The starting design is an antibody Fv whose heavy and light chains sit against a largely helical surface of its target, the SWIB/MDM2 domain of the SWI/SNF complex component SNF12 homolog from Dictyostelium discoideum.

Target: HVPQKYKVLGGLSQLLNIHTDTKPRIILALWHYIKSNTLLDAETKKITCDENLKNIFSLEELQFNQIPQLLREHLSP

Starting design: VH: EVQLVQSGAEVKKPGASVKVSCKASGYTFTDYIMHWVRQAPGQGLEWIGGILLIFDLTFYRRKFQGRVTMTADTSTSTVYMELSSLRSEDTAVYYCARLSFDTGGALDYWGQGTLVTVSS VL: DVQVTQSPSSLSASVGDRVTITCRSSQSLSELFGENGLSWYLHKPGKAPQLLIYEASYRASGVPDRFSGSGSGTDFTLTISSLQPEDFATYYCQQADWQRLTFGQGTKVEIK

Predicted starting complex, target first:
């Protein structure tokens, strides 16, 4: 079994310290980053981007369900 | 060894509430989503909702919105599902099941099931 | 809402038969798990469901070689190459996306 892996591009690779991994593992690493930096408001389910996430995604905030789509531009098969 | 151990069977009257527990062991609790699935007699598997444990975020099937509450206690690695305003059609076996990100969203481990019987 | 439909709803078979069950989703879904994010389960009365196949085609640990899966996107198949006595059960497919799980309605495999 060889799951599909992606190269993590640009600043996201530096932020997560990941060069290549499966998409679910990359998402989990990003979730851990968000959790460790207390960026999620549990009531609104919105993430307030810190300076690192602003530089990567060009957003002031993001909704939790946007993450898989946003990653498309930061991952290469 | 991954294990999910659920609380015992419950008998309830219509209008009451039930709270089922699911204690996890053998893995990193917060790296997974825990889902609840039920099977009523003669029926198929029905998804109720889940909890993304890293953020304590819940997702409920619309049918159960307003009647179900899922919570977790990370210190005991236990997830709870509470279903209120019980009806006879809520009679079912309730399962907790772990969603694995490494398996494409499969439910790789299941609790043993908890029979909830709602009768007058 | 996405519908997941299994076919057939039930079947009768003998030990040794080849059994094919199909699962069709009303639309391709899964931004999180891709086009192959479908799993198959075996369920017997009185027991918890058992994962058979994950990511459309990979057997879970301890699952015999007679079980195989295929498909992607919206159309998926579970095949049991030579049915054994312990395989008489109900089979379910399941897809997940970001905030939702969907099961097929089930396929009951009964002894002829």
């Amino acid at each position: 079994h060889v799951p599909q892996k992606y190269k993590v591009l640009g600043g996201l690779s530096q932020l997560l310290n990941i060069h290549t991994d499966t998409k679910p593992r990359i998402i989990l690493a990003l979730w851990h980053y968000i959790k460790s930096n207390t960026l999620l408001d549990a009531e609104t389910k919105k993430i307030t981007c810190d300076e690192n996430l602003k530089n990567i995604f060009s957003l002031e905030e993001l909704q939790f369900n946007q993450i898989p789509q946003l990653l498309r531009e930061h991952l290469s098969p | 060894e991954v294990q999910l151990v659920q609380s015992g069977a419950e008998v309830k009257k219509p209008g009451a509430s039930v709270k089922v527990s699911c204690k996890a062991s053998g893995y990193t609790f917060t790296d997974y989503i825990m889902h609840w699935v039920r099977q009523a007699p003669g029926q198929g598997l029905e998804w109720i909702g889940g909890i993304l444990l890293i953020f304590d975020l819940t997702f409920y099937r619309r049918k159960f919105q307003g009647r179900v509450t899922m919570t977790a206690d990370t210190s005991t690695s236990t997830v709870y599902m509470e279903l209120s305003s019980l009806r006879s059609e809520d009679t079912a076996v309730y399962y907790c099941a772990r969603l694995s990100f490494d398996t494409g969203g499969a439910l790789d481990y299941w609790g043993q099931g908890t029979l909830v019987t709602v009768s007058s | 809402d996405v519908q997941v439909t299994q076919s057939p709803s039930s079947l009768s078979a003998s030990v040794g038969d080849r059994v094919t069950i199909t699962c069709r989703s009303s639309q391709s879904l899964s931004e999180l798990f891709g086009e192959n994010g479908l799993s198959w389960y075996l369920h017997k009365p009185g027991k918890a469901p058992q994962l058979l196949i994950y990511e459309a085609s990979y057997r879970a640990s301890g699952v015999p070689d007679r079980f195989s899966g295929s498909g992607s996107g919206t159309d998926f198949t579970l095949t049991i190459s030579s049915l054994q006595p312990e395989d008489f059960a109900t089979y379910y497919c399941q897809q997940a996306d970001w905030q939702r799980l969907t099961f097929g309605q089930g396929t009951k495999v009964e002894i002829k």

Every structure and binding outcome here is a prediction, with no measurement behind it. Numbering runs sequentially along each chain, and residues without a chain label are the target's.

Heavy-chain Leu52, Ile54, Phe55 and Phe101 gather around the target's Trp31, joined by light-chain Trp98, and several also reach Phe64. The first light-chain loop lies by Lys23, and the second meets His1.

## Round 1

Is a variant with aspartate in place of light-chain Glu31 and threonine in place of light-chain Glu55 predicted to bind better? The first glutamate makes a backbone hydrogen bond with Lys23; the second hydrogen-bonds to His1.

Result: Yes, predicted slightly better, and both substitutions carry forward. Aspartate forms a salt bridge with Lys23, while threonine has no steady contact. The charge pair may explain the gain, though neither substitution is tested alone.

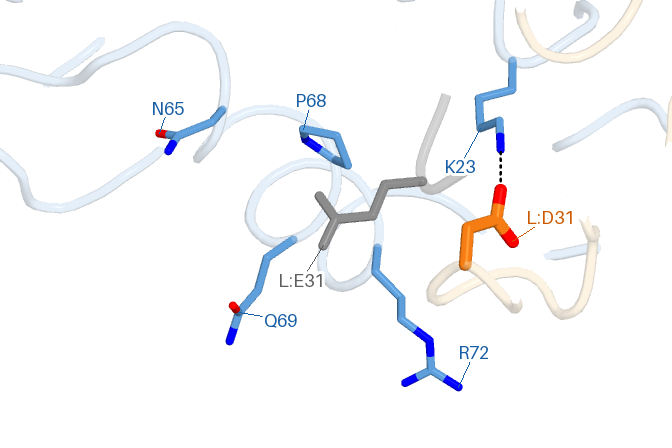
Aspartate (orange) in place of light-chain Glu31 (gray), with target residues including Lys23 and Arg72 in blue. These views use one predicted model apiece and draw its polar contacts as dashes; some don't hold up in repeat predictions, and the text doesn't count them.

## Round 2

Would binding be better or worse with methionine in place of heavy-chain Asp102, which only grazes Thr22 and Pro24?

Result: Worse, by prediction, so aspartate stays. Methionine rests against Pro3, Thr22 and Pro24, but these added contacts do not explain the decline.

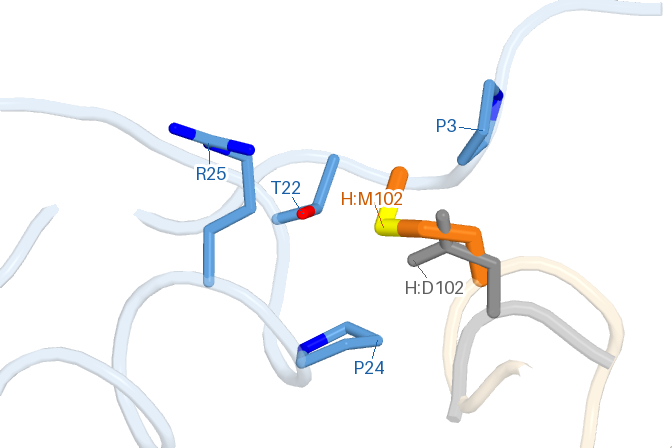
Methionine in place of heavy-chain Asp102, with Pro3, Thr22, Pro24 and Arg25.

## Round 3

Would leucine in place of heavy-chain Phe101, which lies against Pro24 and Trp31, tighten or loosen the grip?

Result: Tighten it, as modelled, making this the best design so far. Leucine keeps both partners and adds Ile27, while light-chain Phe33 gains Leu71. A smaller, branched side chain probably fits this hydrophobic patch better than a flat ring.

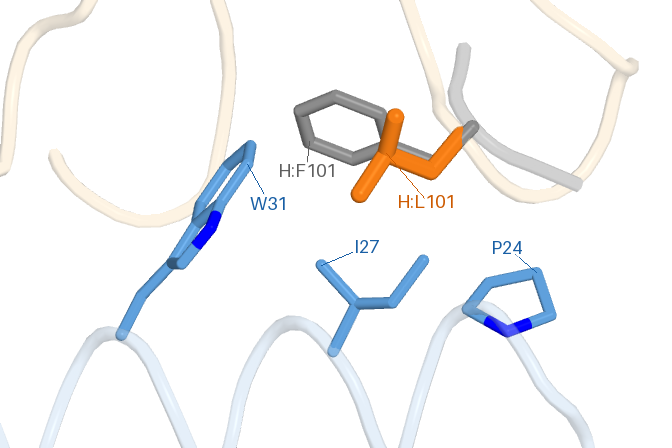
Leucine in place of heavy-chain Phe101, with Pro24, Ile27 and Trp31.

## Round 4

Is better binding predicted with four heavy-chain substitutions: isoleucine in place of Leu52, leucine of Ile54, asparagine of Ser100 and tyrosine of Asp102? The first two originals touch Trp31, the second also His32 and Lys35; serine has no steady partner, and aspartate grazes Pro24.

Result: No, predicted worse, and all are dropped. Tyrosine hydrogen-bonds to Arg25 and leucine adds a backbone bond with Lys35, but contacts with Ile27, Pro68 and Leu71 disappear elsewhere. Those losses may outweigh the gains.

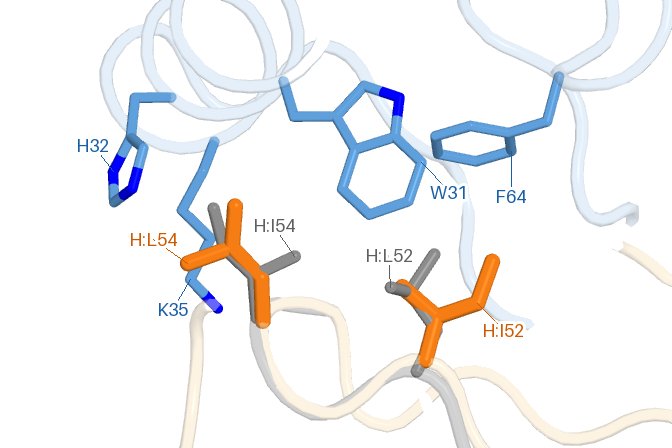
Leucine and isoleucine in place of heavy-chain Ile54 and Leu52, with Trp31, His32, Lys35 and Phe64.

## Round 5

Would binding improve with, in the heavy chain, threonine in place of Ile33, leucine of Phe55, alanine of Thr58 and tyrosine of Asp102? The phenylalanine touches Trp31, Ile34, Lys35, Leu40 and Phe64. The old threonine makes a backbone bond with Lys45, while isoleucine skims Trp31 and aspartate Pro24.

Result: Predicted binding is similar, so none is kept. Leucine misses Phe64, but heavy-chain Phe59 picks it up, alanine retains the backbone bond, and tyrosine meets Pro24 and Arg25. Gains and losses may cancel.

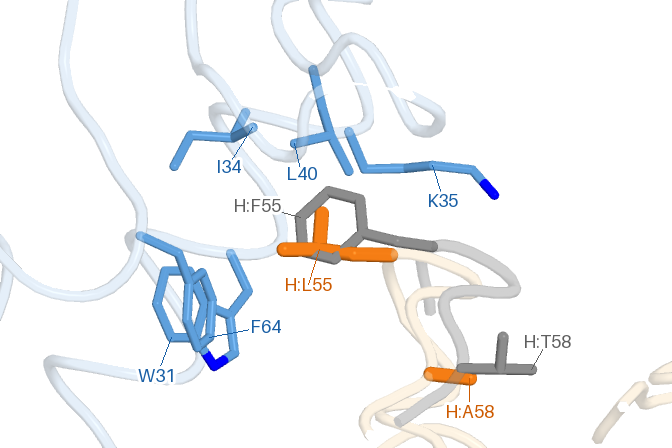
Leucine and alanine in place of heavy-chain Phe55 and Thr58, with Trp31, Leu40 and Phe64.

## Round 6

Would asparagine in place of light-chain Tyr58, which leans on His1, tighten or loosen the grip?

Result: Neither, the prediction suggests, and tyrosine stays. Asparagine keeps the His1 contact and adds a hydrogen bond, perhaps worth little at a chain end where water competes.

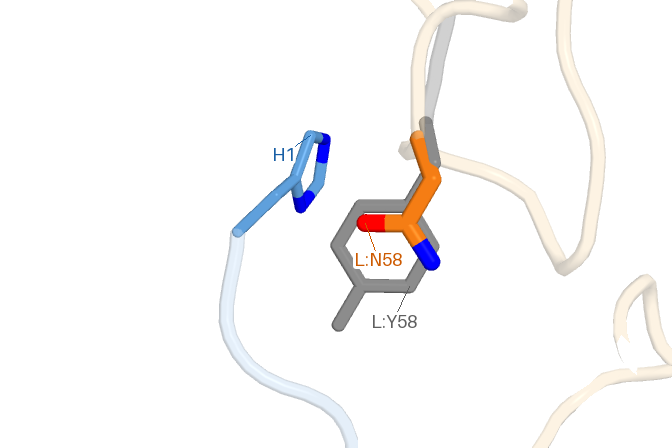
Asparagine in place of light-chain Tyr58, with His1.

## Round 7

Is a variant with leucine in place of light-chain Phe33 and asparagine in place of light-chain Tyr58 predicted to bind better? The phenylalanine touches Tyr6, Lys23, Leu71, Arg72 and Leu75; the tyrosine touches His1.

Result: No, predicted far worse, and both are dropped. Leucine reaches neither Leu71 nor Leu75. Since the asparagine alone changes little, losing the phenylalanine ring is the likely cause.

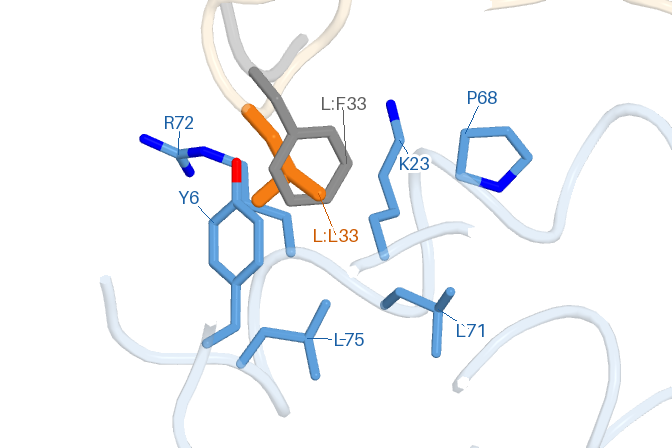
Leucine in place of light-chain Phe33, with Tyr6, Lys23, Leu71, Arg72 and Leu75.

## Round 8

Would binding be better or worse with tyrosine in place of light-chain Gln99, which just brushes Phe64?

Result: Neither; it is expected to be similar, so glutamine stays. Tyrosine also only brushes Phe64, suggesting a peripheral position.

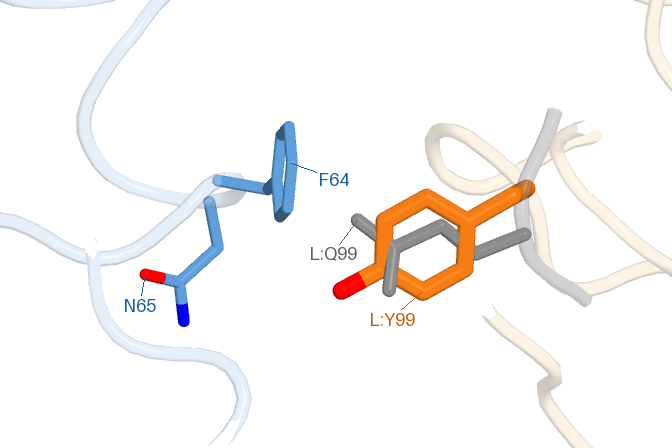
Tyrosine in place of light-chain Gln99, with Phe64 and Asn65.

## Round 9

Would valine in place of heavy-chain Leu52 and methionine in place of heavy-chain Leu101 tighten or loosen the grip? Both leucines touch Trp31, the latter also Pro24 and Ile27.

Result: Neither, as computed, and the leucines remain. Methionine keeps the same partners, and valine holds Trp31 while adding Phe64. Both sites seem to tolerate other aliphatic side chains.

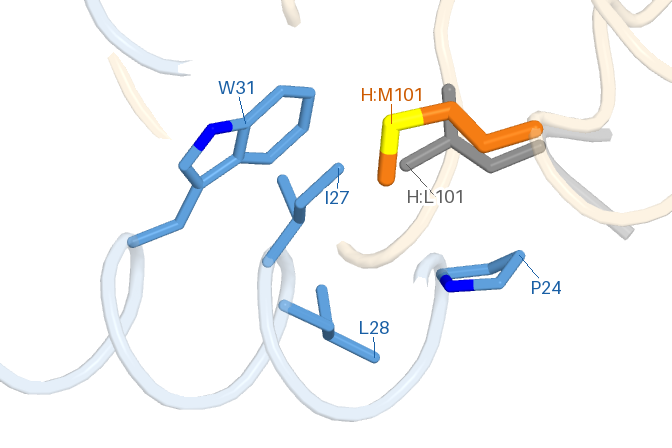
Methionine in place of heavy-chain Leu101, with Pro24, Ile27, Leu28 and Trp31.

## Round 10

Is leucine in place of heavy-chain Phe55, on its own, predicted to improve binding? The ring sits among Trp31, Ile34, Lys35, Leu40 and Phe64.

Result: No, predicted slightly worse, so phenylalanine stays. Leucine reaches the same residues but may fill the space less fully, and contacts with Ile27, Pro68 and Leu71 lapse elsewhere.

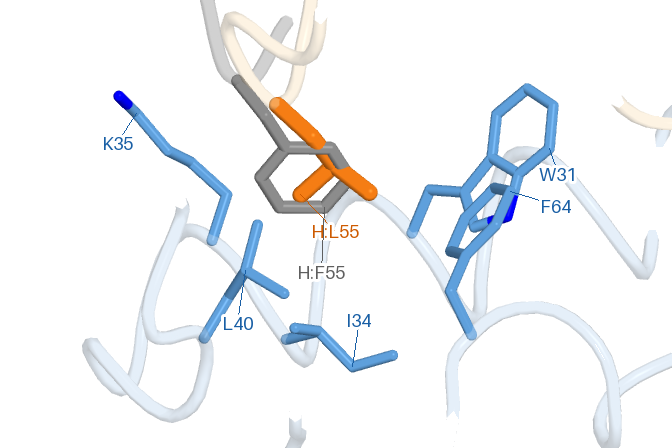
Leucine in place of heavy-chain Phe55, with Trp31, Ile34, Lys35, Leu40 and Phe64.

## Round 11

Would binding be better or worse with methionine in place of heavy-chain Leu52 and glutamate in place of heavy-chain Thr58? Leucine touches Trp31, and threonine makes a backbone hydrogen bond with Lys45.

Result: Neither; the prediction is similar, and the originals stay. Methionine adds Phe64. Glutamate preserves the Lys45 bond, which presumably depends little on the side chain.

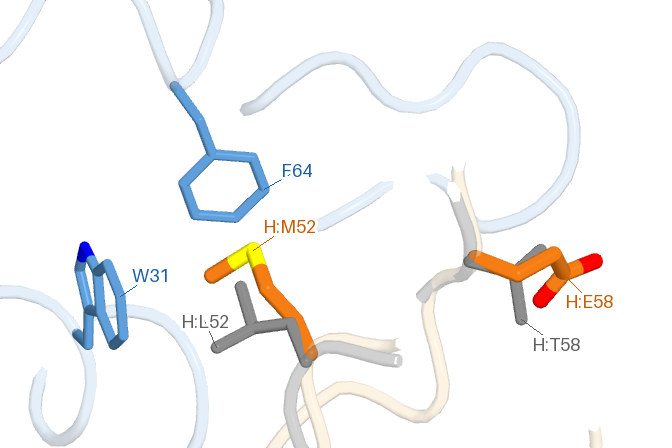
Methionine and glutamate in place of heavy-chain Leu52 and Thr58, with Trp31 and Phe64.

## Round 12

Would the grip tighten or loosen with threonine in place of heavy-chain Ile33, isoleucine of heavy-chain Phe55, lysine of heavy-chain Leu57 and glutamate of light-chain Asp31? The heavy-chain originals line the Trp31, Leu40 and Phe64 surface; the aspartate pairs with Lys23.

Result: Loosen greatly, by prediction, and nothing is kept. The binder shifts position: the new isoleucine misses Ile34 and Lys35, and lysine misses Leu40. Glutamate's salt bridges with Lys23 and Arg72 apparently cannot offset the poorer packing, though no single substitution can be blamed.

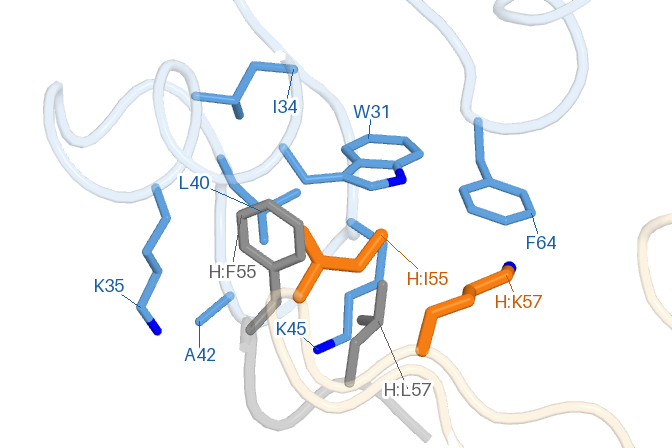
Isoleucine and lysine in place of heavy-chain Phe55 and Leu57, with Trp31, Leu40, Lys45 and Phe64.

## Round 13

Is tyrosine in place of light-chain Leu32, which rests on Pro68 and Gln69, predicted to make a better binder?

Result: No, predicted worse, so leucine stays. Tyrosine keeps both partners and adds Arg72, so the contacts leave this outcome unexplained.

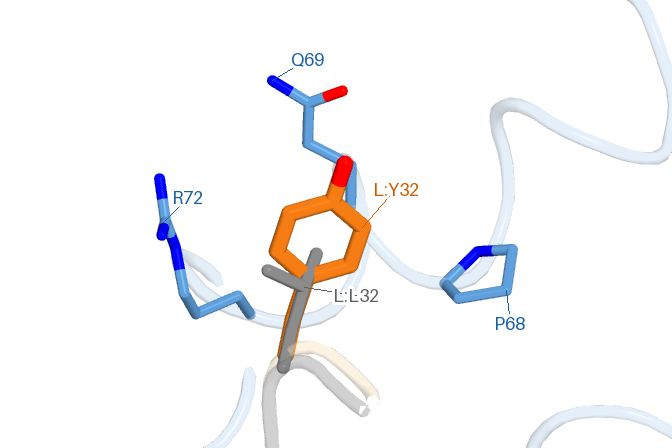
Tyrosine in place of light-chain Leu32, with Pro68, Gln69 and Arg72.

## Round 14

Would binding be better or worse with aspartate in place of light-chain Phe33, whose neighbours are Tyr6, Lys23, Leu71, Arg72 and Leu75?

Result: Slightly worse, as modelled, and the ring stays. Aspartate trades the packing for salt bridges with Lys23 and Arg72, while light-chain Asp31 loses its own. Charge pairing may recover much of what the ring provides, which leucine cannot do.

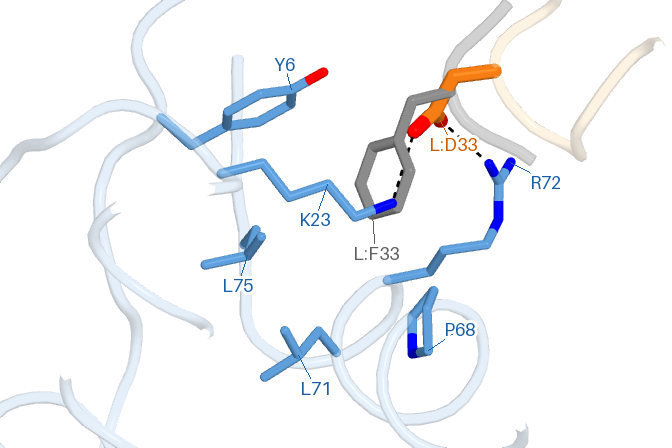
Aspartate in place of light-chain Phe33, with Tyr6, Lys23, Leu71 and Arg72.

## Round 15

Would tyrosine in place of light-chain Asp31, a salt-bridge partner of Lys23, tighten or loosen the grip?

Result: Loosen it, by prediction, so aspartate stays. Tyrosine makes a backbone hydrogen bond with Arg72, probably a poor exchange for the charge pair.

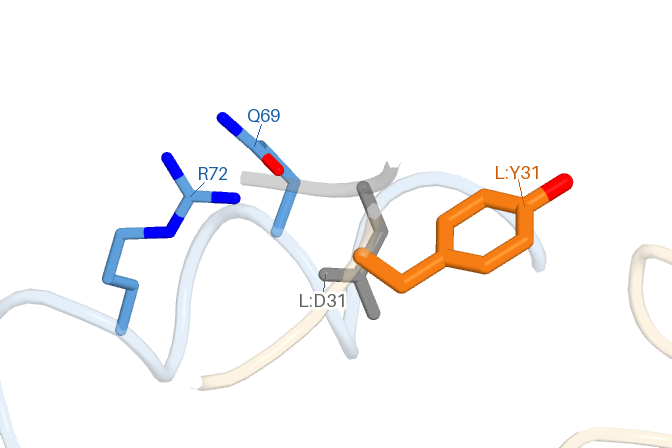
Tyrosine in place of light-chain Asp31, with Gln69 and Arg72, the old binder overlaid on the new pose.

## Round 16

Is a variant with serine in place of heavy-chain Asp31 and valine in place of heavy-chain Phe55 predicted to bind better? Aspartate touches Leu28 and hydrogen-bonds to His32; phenylalanine spans the patch around Trp31 and Phe64.

Result: No, predicted far worse, and both are dropped. Serine loses the hydrogen bond, and valine holds only Trp31 and Leu40. Either loss could contribute.

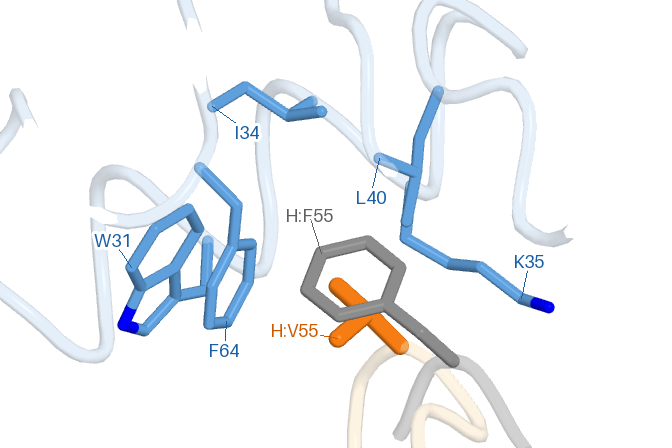
Valine in place of heavy-chain Phe55, with Trp31, Ile34, Lys35, Leu40 and Phe64.

## Round 17

Would binding be better or worse with serine in place of light-chain Leu32 and tyrosine in place of light-chain Trp98? Leucine touches Pro68 and Gln69, and tryptophan touches Trp31 and Phe64.

Result: Neither; computed binding is similar, and the originals remain. Serine meets Arg72 and makes a backbone bond with it, while tyrosine takes over Pro68, perhaps an even trade.

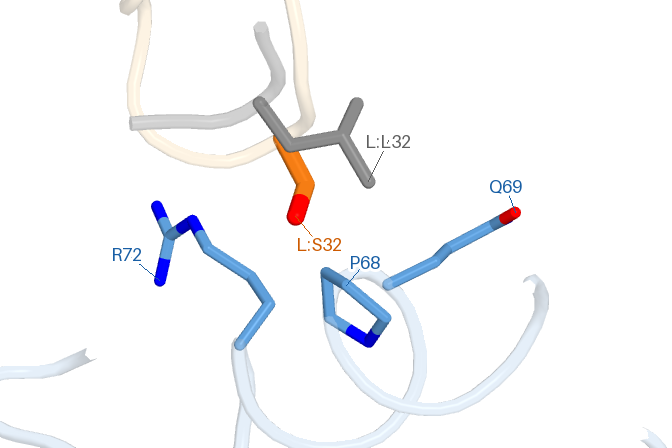
Serine in place of light-chain Leu32, with Pro68, Gln69 and Arg72.

## Round 18

Would aspartate in place of light-chain Tyr54, a framework residue that scarcely reaches His1, tighten or loosen the grip?

Result: Loosen it, as modelled, so tyrosine stays. Aspartate finds no steady partner, and contacts with Ile27, Pro68 and Leu71 vanish elsewhere. The tyrosine may help support the binding loops.

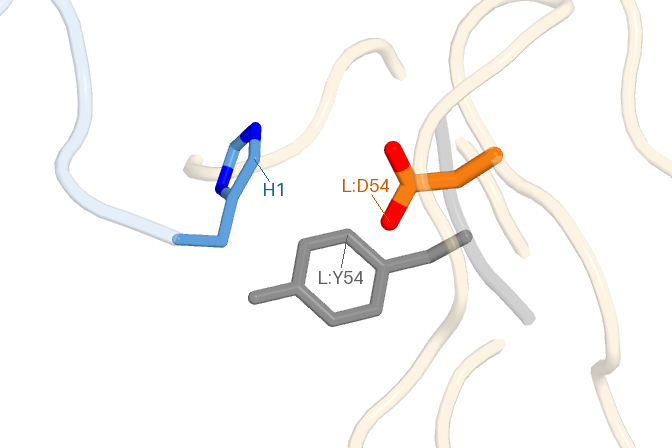
Aspartate in place of light-chain Tyr54, with His1.

## Round 19

Is better binding predicted with leucine in place of heavy-chain Ile54, tyrosine of heavy-chain Asp102, glutamine of light-chain Ser30 and aspartate of light-chain Glu35? Isoleucine touches Trp31, His32 and Lys35, the old aspartate grazes Pro24, serine has no steady partner, and glutamate pairs with Lys23.

Result: Yes, predicted slightly better, and all four are kept. Leucine adds a backbone bond with Lys35, tyrosine lies against Pro24 and Arg25, aspartate preserves the salt bridge, and glutamine stays unengaged. The new contacts may help, but both heavy-chain substitutions also appear in round 4's worse variant, so credit cannot be assigned.

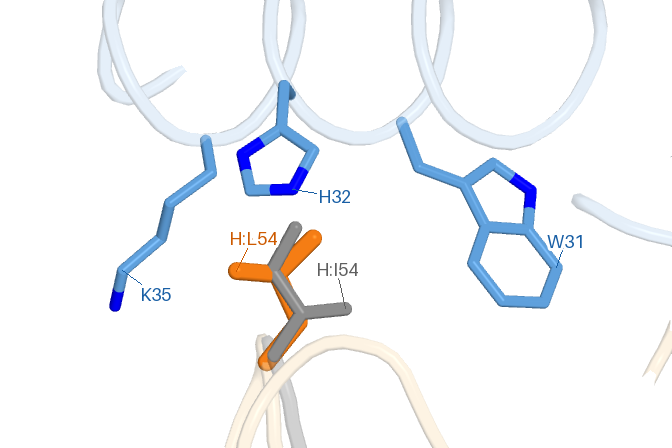
Leucine in place of heavy-chain Ile54, with Trp31, His32 and Lys35.

## What the target wants

The best design overall combines rounds 1, 3 and 19. It is predicted to bind far better than the start, with a confidently modelled interface.

Final design: VH: EVQLVQSGAEVKKPGASVKVSCKASGYTFTDYIMHWVRQAPGQGLEWIGGILLLFDLTFYRRKFQGRVTMTADTSTSTVYMELSSLRSEDTAVYYCARLSLYTGGALDYWGQGTLVTVSS VL: DVQVTQSPSSLSASVGDRVTITCRSSQSLQDLFGDNGLSWYLHKPGKAPQLLIYTASYRASGVPDRFSGSGSGTDFTLTISSLQPEDFATYYCQQADWQRLTFGQGTKVEIK

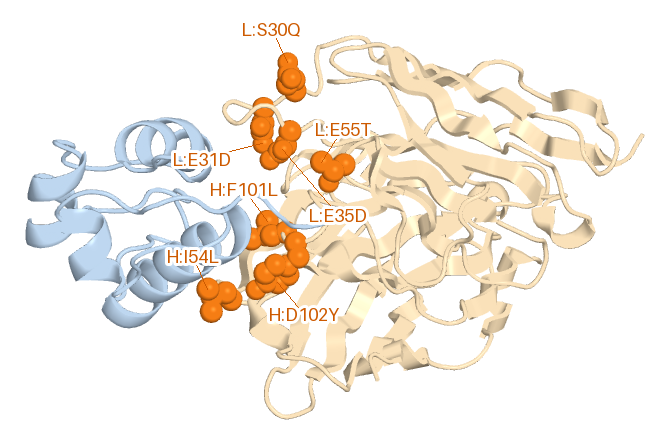
The final complex, with the target pale blue, the binder pale orange and side chains that differ from the start as orange spheres.

The predictions favor two aromatic anchors: heavy-chain Phe55 among Trp31, Ile34, Leu40 and Phe64, and light-chain Phe33 against Tyr6, Leu71 and Leu75. They prefer an aliphatic side chain to phenylalanine at heavy-chain 101, beside Pro24 and Trp31. They also favor negative charge near Lys23, supplied by light-chain Asp31 and accompanied by light-chain Asp35. Heavy-chain 52 and 58 and light-chain 58 and 99 appear more forgiving.

The predictions argue against smaller aliphatic residues at either anchor, tyrosine at light-chain 31 or 32, methionine at heavy-chain 102, and aspartate in place of light-chain Tyr54. On this surface, they favor matching shape and charge over simply adding contacts.